# Fitting a nanobody to a putative pterin-4-alpha-carbinolamine dehydratase

A binding site that mixes oily and acidic side chains poses a chemical problem. Covering nonpolar surface is favorable, but stripping water from a carboxylate is costly unless the binder offers a partner in return. Our site, on a putative pterin-4-alpha-carbinolamine dehydratase from Microlunatus, has both kinds of surface, spread over helices, a strand and a loop.

The target sequence, possibly one domain of the protein, is: MTRLTAAEIATGLEDLPNWTLSDDQTSISTSFELADFVAALDLVNQIGHEAEQRNHHPDIDIRWNTVTLVLSTHSAGGLTHKDLELARQINELMGLEEE

The starting nanobody is: QVQLQESGGGLVQAGGSLRLSCATSTHIRRLFLMAWFRQAPGKEREFVAVLRNSNGITDYANSVKNRFTISRDNAKNTVYLQMNSLKPEDTAVYYCAAGNPLYPAREIEGYRNWGQGTQVTVSS

In silico complex, binder last:
Amino acid sequence: MTRLTAAEIATGLEDLPNWTLSDDQTSISTSFELADFVAALDLVNQIGHEAEQRNHHPDIDIRWNTVTLVLSTHSAGGLTHKDLELARQINELMGLEEE
Amino acid sequence: QVQLQESGGGLVQAGGSLRLSCATSTHIRRLFLMAWFRQAPGKEREFVAVLRNSNGITDYANSVKNRFTISRDNAKNTVYLQMNSLKPEDTAVYYCAAGNPLYPAREIEGYRNWGQGTQVTVSS
């Protein structure tokens, strides 16, 4: 599992404008403000399903209707393609991918 | 990217029934919200019914409550709209849509994937 270079991270984030790179470049994060708490749980359950199938899991924080996600590959000490791939799938679930 | 295809529209006399179908290109359980909207000539597209896939809870526009029923068949990846006691006012193009949870379920802004629509005409 290969840690991404800064150039690879920059390229990978071009299609992920709603994801923010951490200052130390070891993680990416996003927040979604959902319509209500049930919607927040729906999102978390769908992300959980994807994470289990990929054996790669985000940190998930739920505050009422706001879900915050942090992706990193702890075994690599930073970001890998697994982080970028899951972020893209989460955007696809939310209908945020380019048509 | 989910693709949606409606069918089942047609001409029916007032008081009659129709069932619309919406076939989806993905498993329905991977979708958050499935809804029907309709658009009569010269009017804006309006909410008709919605089903929340996670728990099966449904909601309806007041104008169709107790006459229309939204349902799903997960094995067939199909959502249905059973329309009973049809009125001339129900004449419209009916659209199936898949929505995200960022907006309230009745709100059109949350629906980014749409079918082509199927015409329902209710004669008086």
């Amino acid at each position: 599992m290969t840690r991404l270079t800064a150039a690879e991270i920059a390229t990978g984030l071009e299609d992920l404008p709603n994801w923010t790179l951490s200052d130390d470049q070891t993680s990416i994060s996003t927040s979604f403000e959902l319509a209500d708490f049930v919607a927040a749980l729906d999102l978390v359950n769908q992300i959980g399903h994807e994470a289990e199938q990929r054996n790669h899991h985000p940190d998930i924080d739920i505050r009422w209707n706001t879900v915050t996600l942090v992706l990193s590959t702890h075994s690599a000490g930073g970001l890998t393609h697994k982080d970028l791939e899951l972020a893209r799938q989460i955007n696809e679930l939310m209908g945020l991918e380019e048509e | 990217q989910v693709q949606l295809q409606e069918s089942g529209g047609g001409l029916v006399q007032a008081g009659g029934s129709l069932r619309l179908s919406c076939a989806t290109s993905t498993h329905i359980r991977r979708l958050f919200l499935m809804a029907w909207f309709r658009q009569a000539p010269g009017k804006e597209r309006e909410f008709v019914a919605v089903l929340r896939n996670s728990n099966g809870i449904t909601d309806y526009a007041n104008s169709v409550k107790n006459r229309f029923t939204i349902s799903r068949d997960n094995a067939k990846n199909t959502v249905y709209l059973q329309m009973n006691s049809l009125k001339p006012e129900d004449t419209a193009v009916y659209y199936c849509a898949a929505g995200n949870p960022l907006y309230p379920a009745r709100e059109i802004e949350g629906y980014r994937n749409w079918g082509q629509g199927t015409q329902v005409t209710v004669s008086s």

All structures and binding effects described here are computed, and none is measured. Residues are numbered sequentially along each chain, not by an antibody scheme.

In the starting model, the binder's CDR1 places F32 against target D42, L43, Q46, L93 and M94, with polar contacts to Q46 and E50 nearby. CDR2 meets target V38 and D42, while CDR3 lies against target F32, L34, A35, A39 and M94. Both chains have an F32, so watch which is meant. Substitutions are always in the binder, and each mutant is compared with the parent, the best design up to that point.

## R30→N

R30 in CDR1 forms a salt bridge with target E50. With asparagine in its place, computed binding goes down.

N30 only grazes target Q46, H49 and L93, and binder L102 loses its packing against target L34. A short, neutral amide has neither the reach nor the charge of arginine, so the missing salt bridge is the likely cause. The parent keeps R30.

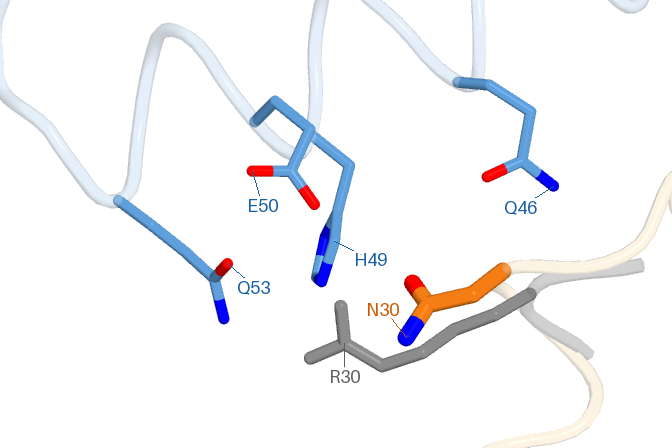
R30→N beside target Q46, H49, E50 and Q53, with the old side chain in gray, the new one in orange and target residues in blue. These views use one predicted model apiece and draw its polar contacts as dashes; the text follows the consensus of the predictions, so the two can differ.

## P101→F

P101 in CDR3 rests on target L34, A39 and M94, and its backbone hydrogen-bonds to that of target A35. The phenylalanine mutant is a far poorer predicted binder.

The model no longer places the nanobody with confidence, so there are no new contacts to interpret. A large, rigid ring may not fit where the compact proline sits. Proline stays.

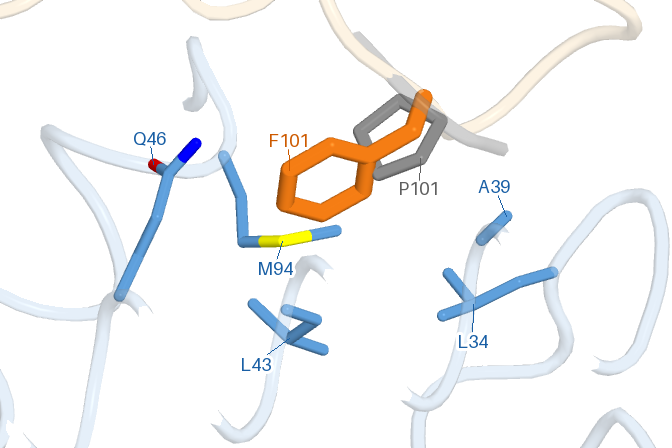
P101→F with target L34, A39, L43, Q46 and M94.

## N55→S

N55 in CDR2 makes only glancing contact with target V38. When it becomes serine, predicted affinity rises.

S55 itself just brushes target D42, and the notable changes are in its neighbors. Binder R52 gains a salt bridge with target D36. Binder S54 trades its hydrogen bond to target D42 for one to N45, and now packs against D42. Farther off, binder L102 loses its packing on target L34. The smaller side chain may let CDR2 settle differently against the acidic surface. This mutant becomes the parent.

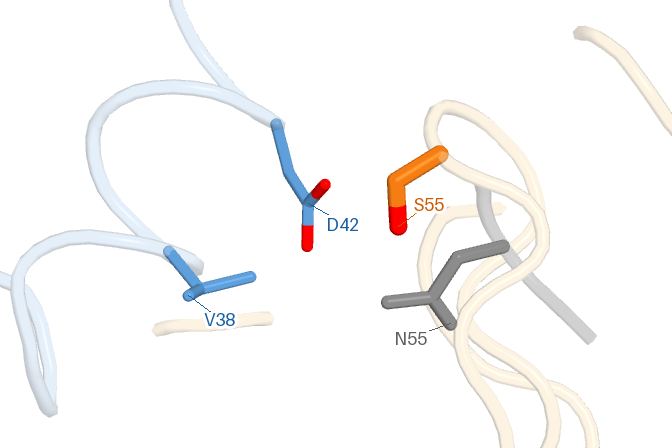
N55→S near target V38 and D42.

## Y103→P

Y103 in CDR3 lightly touches target A35. Replacing it with proline gives a mutant that ranks much lower.

P103 touches A35 just as lightly, but the loop's register shifts. The backbone hydrogen bond to target A35 passes from binder P101 to L102, which also regains target L34, and binder R52 loses its salt bridge with target D36. Proline restricts the backbone and probably reshapes the loop, a reminder that a residue can matter while making little contact. Y103 is retained.

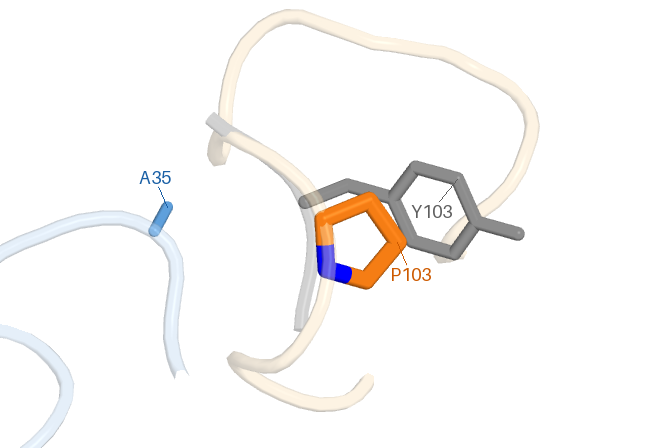
Y103→P next to target A35.

## N53→T and P101→I

N53 in CDR2 has no persistent contact with the target. P101 packs against target L34, A39 and M94 and holds the backbone hydrogen bond to A35. With threonine at 53 and isoleucine at 101, the mutant scores above the parent.

T53 only skims target Q46. I101 keeps the A35 bond and the packing on L34 and A39, and reaches target D42 and L43 in place of M94. Binder R52 loses its bridge to target D36, and binder P104 its packing on A35. A branched aliphatic chain plausibly fills this patch better than proline without the bulk of an aromatic ring, but neither substitution is tested alone, so the credit cannot be assigned. Both are carried forward.

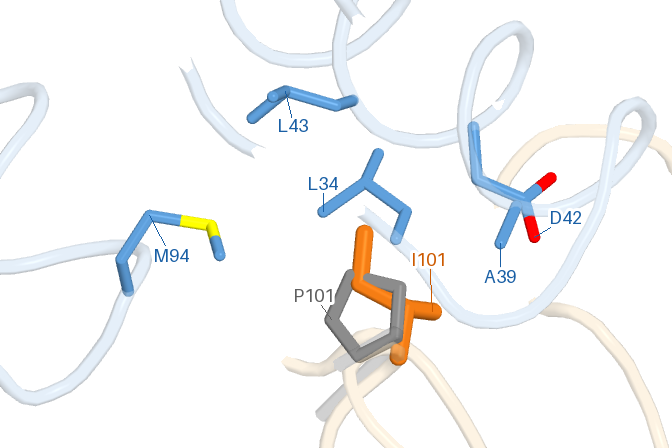
P101→I among target L34, A39, D42, L43 and M94.

## R52→K and S55→V

In CDR2, R52 packs against target V38 and forms a salt bridge with D42, which S55 barely reaches. Changing them to lysine and valine sends computed binding sharply down.

No reliable bound arrangement emerges. Lysine keeps the charge but lacks arginine's flat guanidinium group, and valine puts a nonpolar branch near a carboxylate. Either could be responsible, and this mutant cannot separate them. Neither is kept.

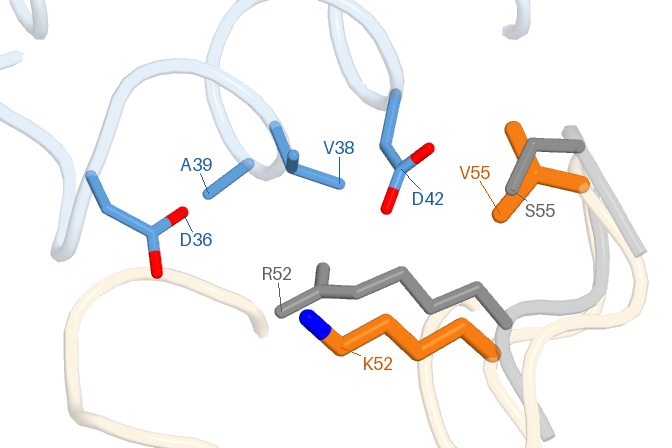
R52→K and S55→V with target D36, V38, A39 and D42.

## I57→V

I57 in CDR2 makes slight contact with target V38. The valine mutant, shorter by one carbon, ranks about level with the parent.

V57 has no lasting target contact, and binder S54 stops packing on target D42. These marginal contacts seem to contribute little. With nothing gained, the parent stands.

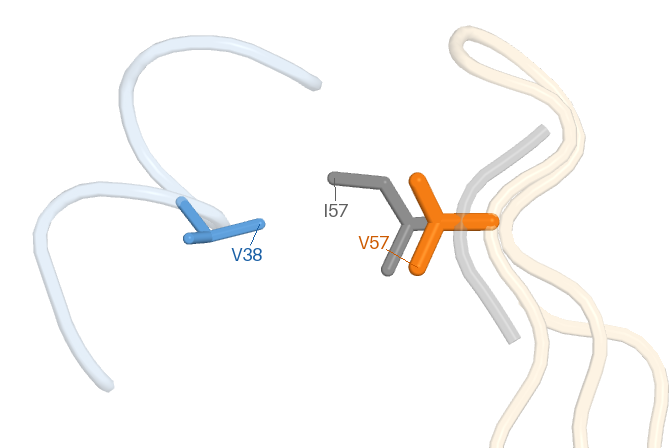
I57→V near target V38.

## I101→W

I101 packs against target L34, A39, D42 and L43, with its backbone bonded to A35. On substitution with tryptophan, predicted affinity falls steeply.

As with phenylalanine here, the model finds no dependable placement. Both aromatics fare badly where proline and isoleucine are accepted, which suggests limited room. Isoleucine remains.

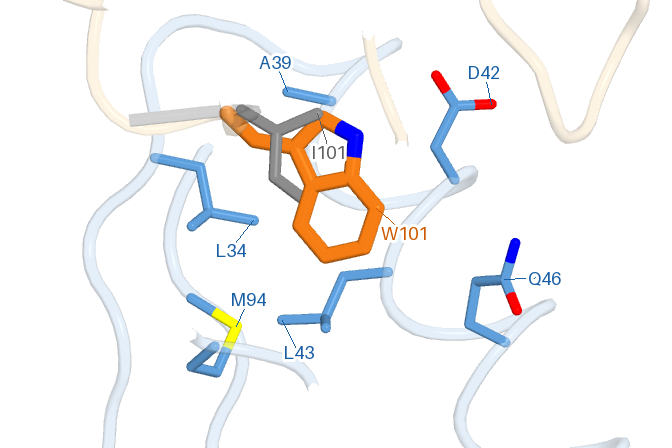
I101→W with target L34, A39, D42, L43, Q46 and M94.

## N100→P

N100 in CDR3 hydrogen-bonds to the backbone of target M94 in the starting design, but has no stable contact in the current parent. The proline mutant scores far below that parent.

Its position on the target is uncertain, and lost contacts at 100 cannot explain the result. Proline removes a backbone NH and limits the available angles, which may distort the loop that presents binder I101. The substitution is dropped.

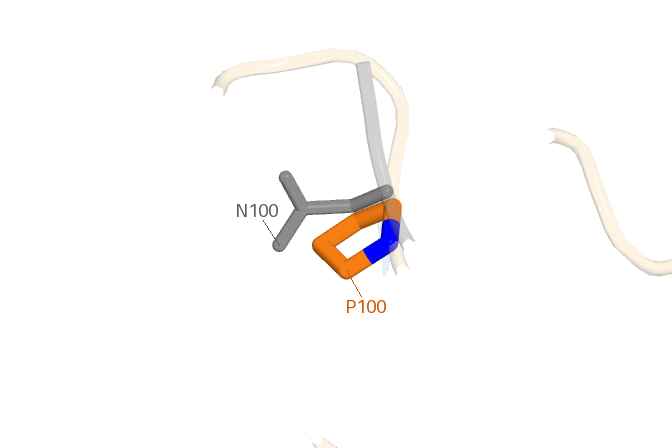
N100→P, with no target residue close enough to be drawn.

## I101→L and P104→V

I101 covers target L34, A39, D42 and L43 and bonds to the A35 backbone, while P104 only brushes A35. With leucine at 101 and valine at 104, predicted affinity is essentially unchanged.

L101 keeps the hydrogen bond and the same packing except on L34, and V104 grazes target A35 and D36. Elsewhere, binder L31 loses its backbone hydrogen bond to target Q46, and binder F32 and S54 no longer pack on target D42. Position 101 appears to accept another aliphatic chain of the same size, although the two substitutions could be offsetting each other. The parent is unchanged.

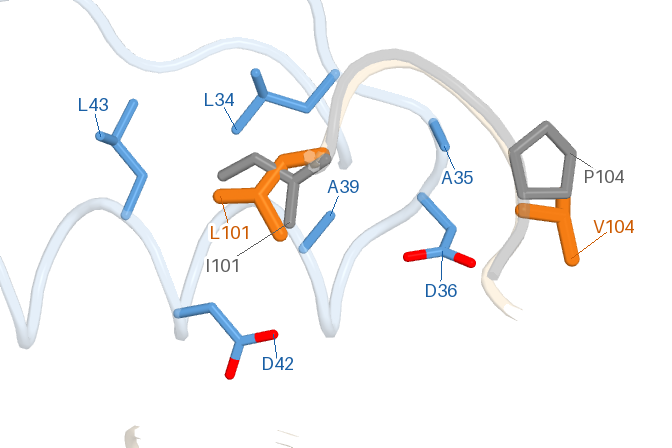
I101→L and P104→V with target L34, A35, D36, A39, D42 and L43.

## R112→Q

R112 in CDR3 just reaches target G95. Glutamine here leaves computed binding about where it was.

Q112 makes no consistent target contact. The arginine has no salt bridge to lose, so its charge probably matters little, even against an acidic target. R112 stays in the parent.

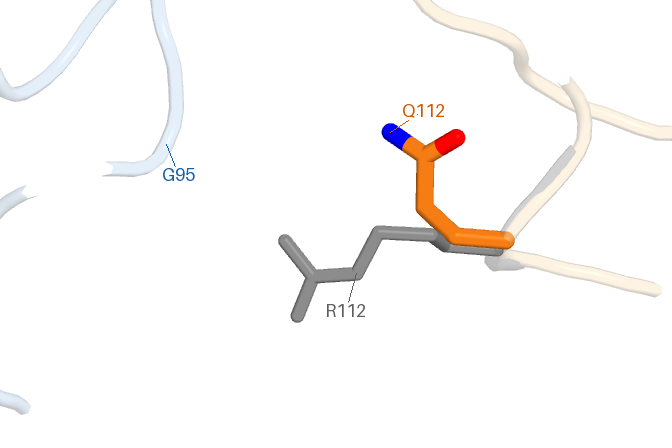
R112→Q near target G95.

## F32→I

The binder's F32 in CDR1 lies against target D42, L43, Q46, L93 and M94. Isoleucine makes the nanobody a much poorer predicted binder.

The model cannot settle on a bound position. The phenyl ring spans residues from two helical stretches of the target, and a smaller, branched chain probably cannot cover both. Hydrophobicity alone seems insufficient, and phenylalanine is kept.

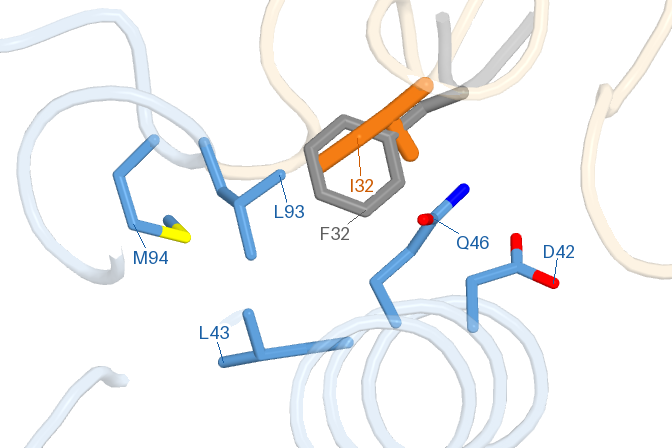
Binder F32→I with target D42, L43, Q46, L93 and M94.

## R29→S and F32→I

R29 in CDR1 hydrogen-bonds through its backbone to target Q46, and both packs against and hydrogen-bonds to target H49. Binder F32 covers target D42, L43, Q46, L93 and M94. The mutant with serine at 29 and isoleucine at 32 ranks far lower than the parent.

Again the placement is unreliable. F32→I alone does as much, so we learn only that serine at 29 does not rescue it. Neither is adopted.

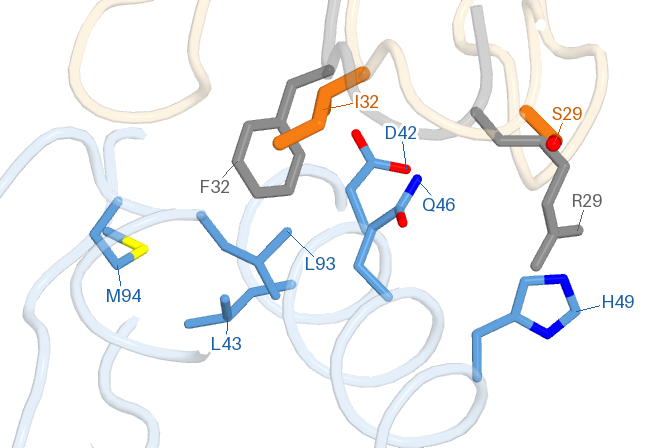
R29→S and F32→I with target D42, L43, Q46, H49, L93 and M94.

## R52→K

R52 lies on target V38 and pairs with target D42. With lysine as the only substitution, predicted affinity falls a long way.

K52 forms a salt bridge with target D36 instead, leaving V38 and D42. In CDR1, binder R29 loses its backbone bond to target Q46 and its packing on H49. A positive charge is evidently not enough: arginine's reach and planar head probably let it engage V38 and D42 together. This substitution could also account for the earlier result with S55→V, whose own effect remains unknown. Arginine stays.

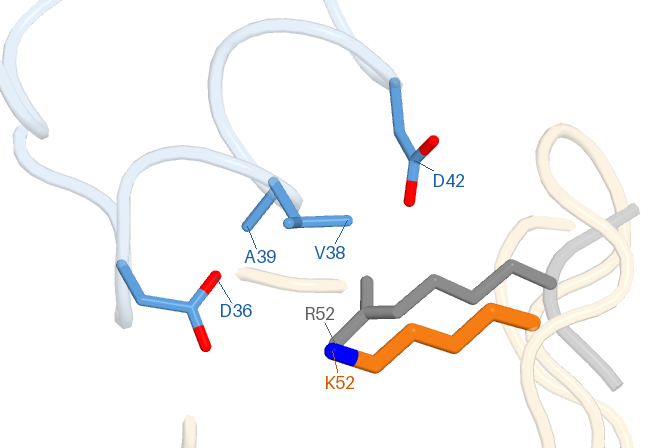
R52→K with target D36, V38, A39 and D42.

## L31→F

L31 in CDR1 hydrogen-bonds to target Q46 through its backbone. The phenylalanine mutant scores below the parent.

F31 makes only faint contact with Q46, the hydrogen bond is gone, and binder S54 loses its packing on target D42. The bulkier side chain may displace the CDR1 backbone while adding no packing of its own. Leucine is retained.

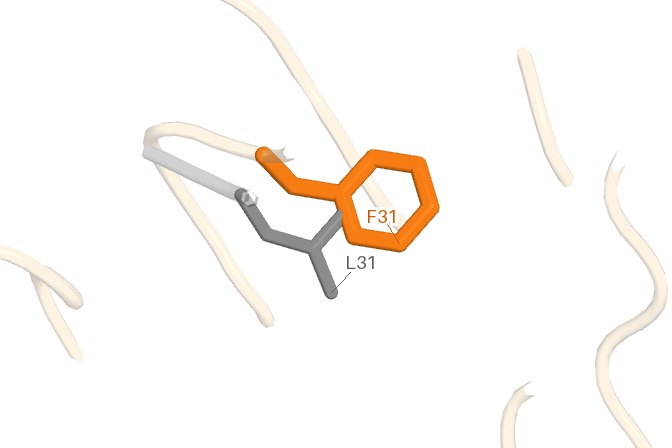
L31→F, with no target residue near enough to be drawn.

## L102→F

In the parent, L102 in CDR3 packs only against target M94. With phenylalanine there, computed binding goes up.

F102 keeps M94 and also covers target F32 and L34, contacts that leucine makes in the starting design but has since lost. The broader ring probably spans this nonpolar patch more fully. The substitution is kept.

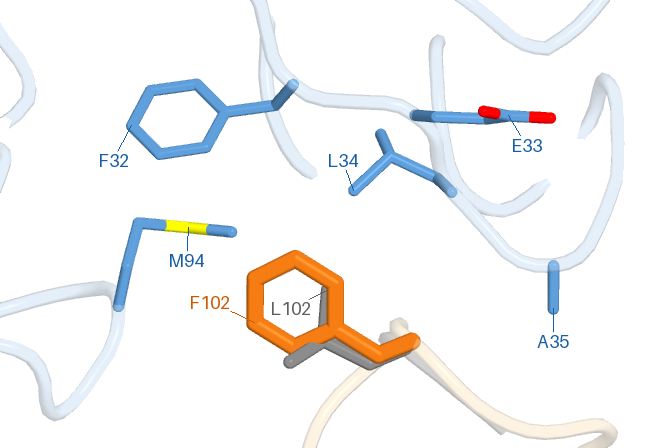
L102→F with target F32, E33, L34, A35 and M94.

## The resulting design

The best design carries N53→T, N55→S, P101→I and L102→F. It is a far better predicted binder than the starting nanobody, and its interface is modelled with confidence.

Its sequence is: QVQLQESGGGLVQAGGSLRLSCATSTHIRRLFLMAWFRQAPGKEREFVAVLRTSSGITDYANSVKNRFTISRDNAKNTVYLQMNSLKPEDTAVYYCAAGNIFYPAREIEGYRNWGQGTQVTVSS

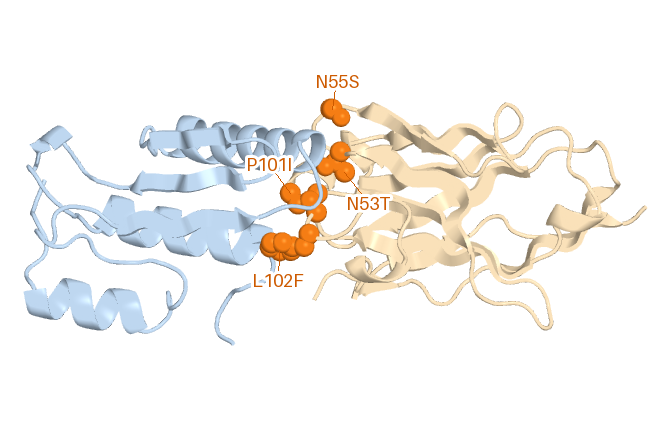
The final complex, with the target in pale blue, the binder in pale orange and side chains that differ from the start as orange spheres.

## What this target wants

The predictions favor a nonpolar core made by binder positions 32, 101 and 102, each with its own shape. Phenylalanine suits 32, over target L43, L93 and M94, and also 102, over target F32, L34 and M94. Position 101 favors a medium aliphatic chain against target L34, A39 and L43, with its backbone bonded to A35.

Around that core, the predictions favor arginines with specific partners: binder R52 with target D42, and binder R30 with target E50 and, in the final model, E92. The backbones of binder R29 and L31 hold target Q46, and R29 also engages H49. Serine is preferred to asparagine at binder position 55, while the changes tried at 57 and 112 make little difference.

The predictions argue against aromatic rings at binder position 101, phenylalanine at 31, isoleucine at 32, asparagine at 30, lysine at 52, and proline at 100 or 103.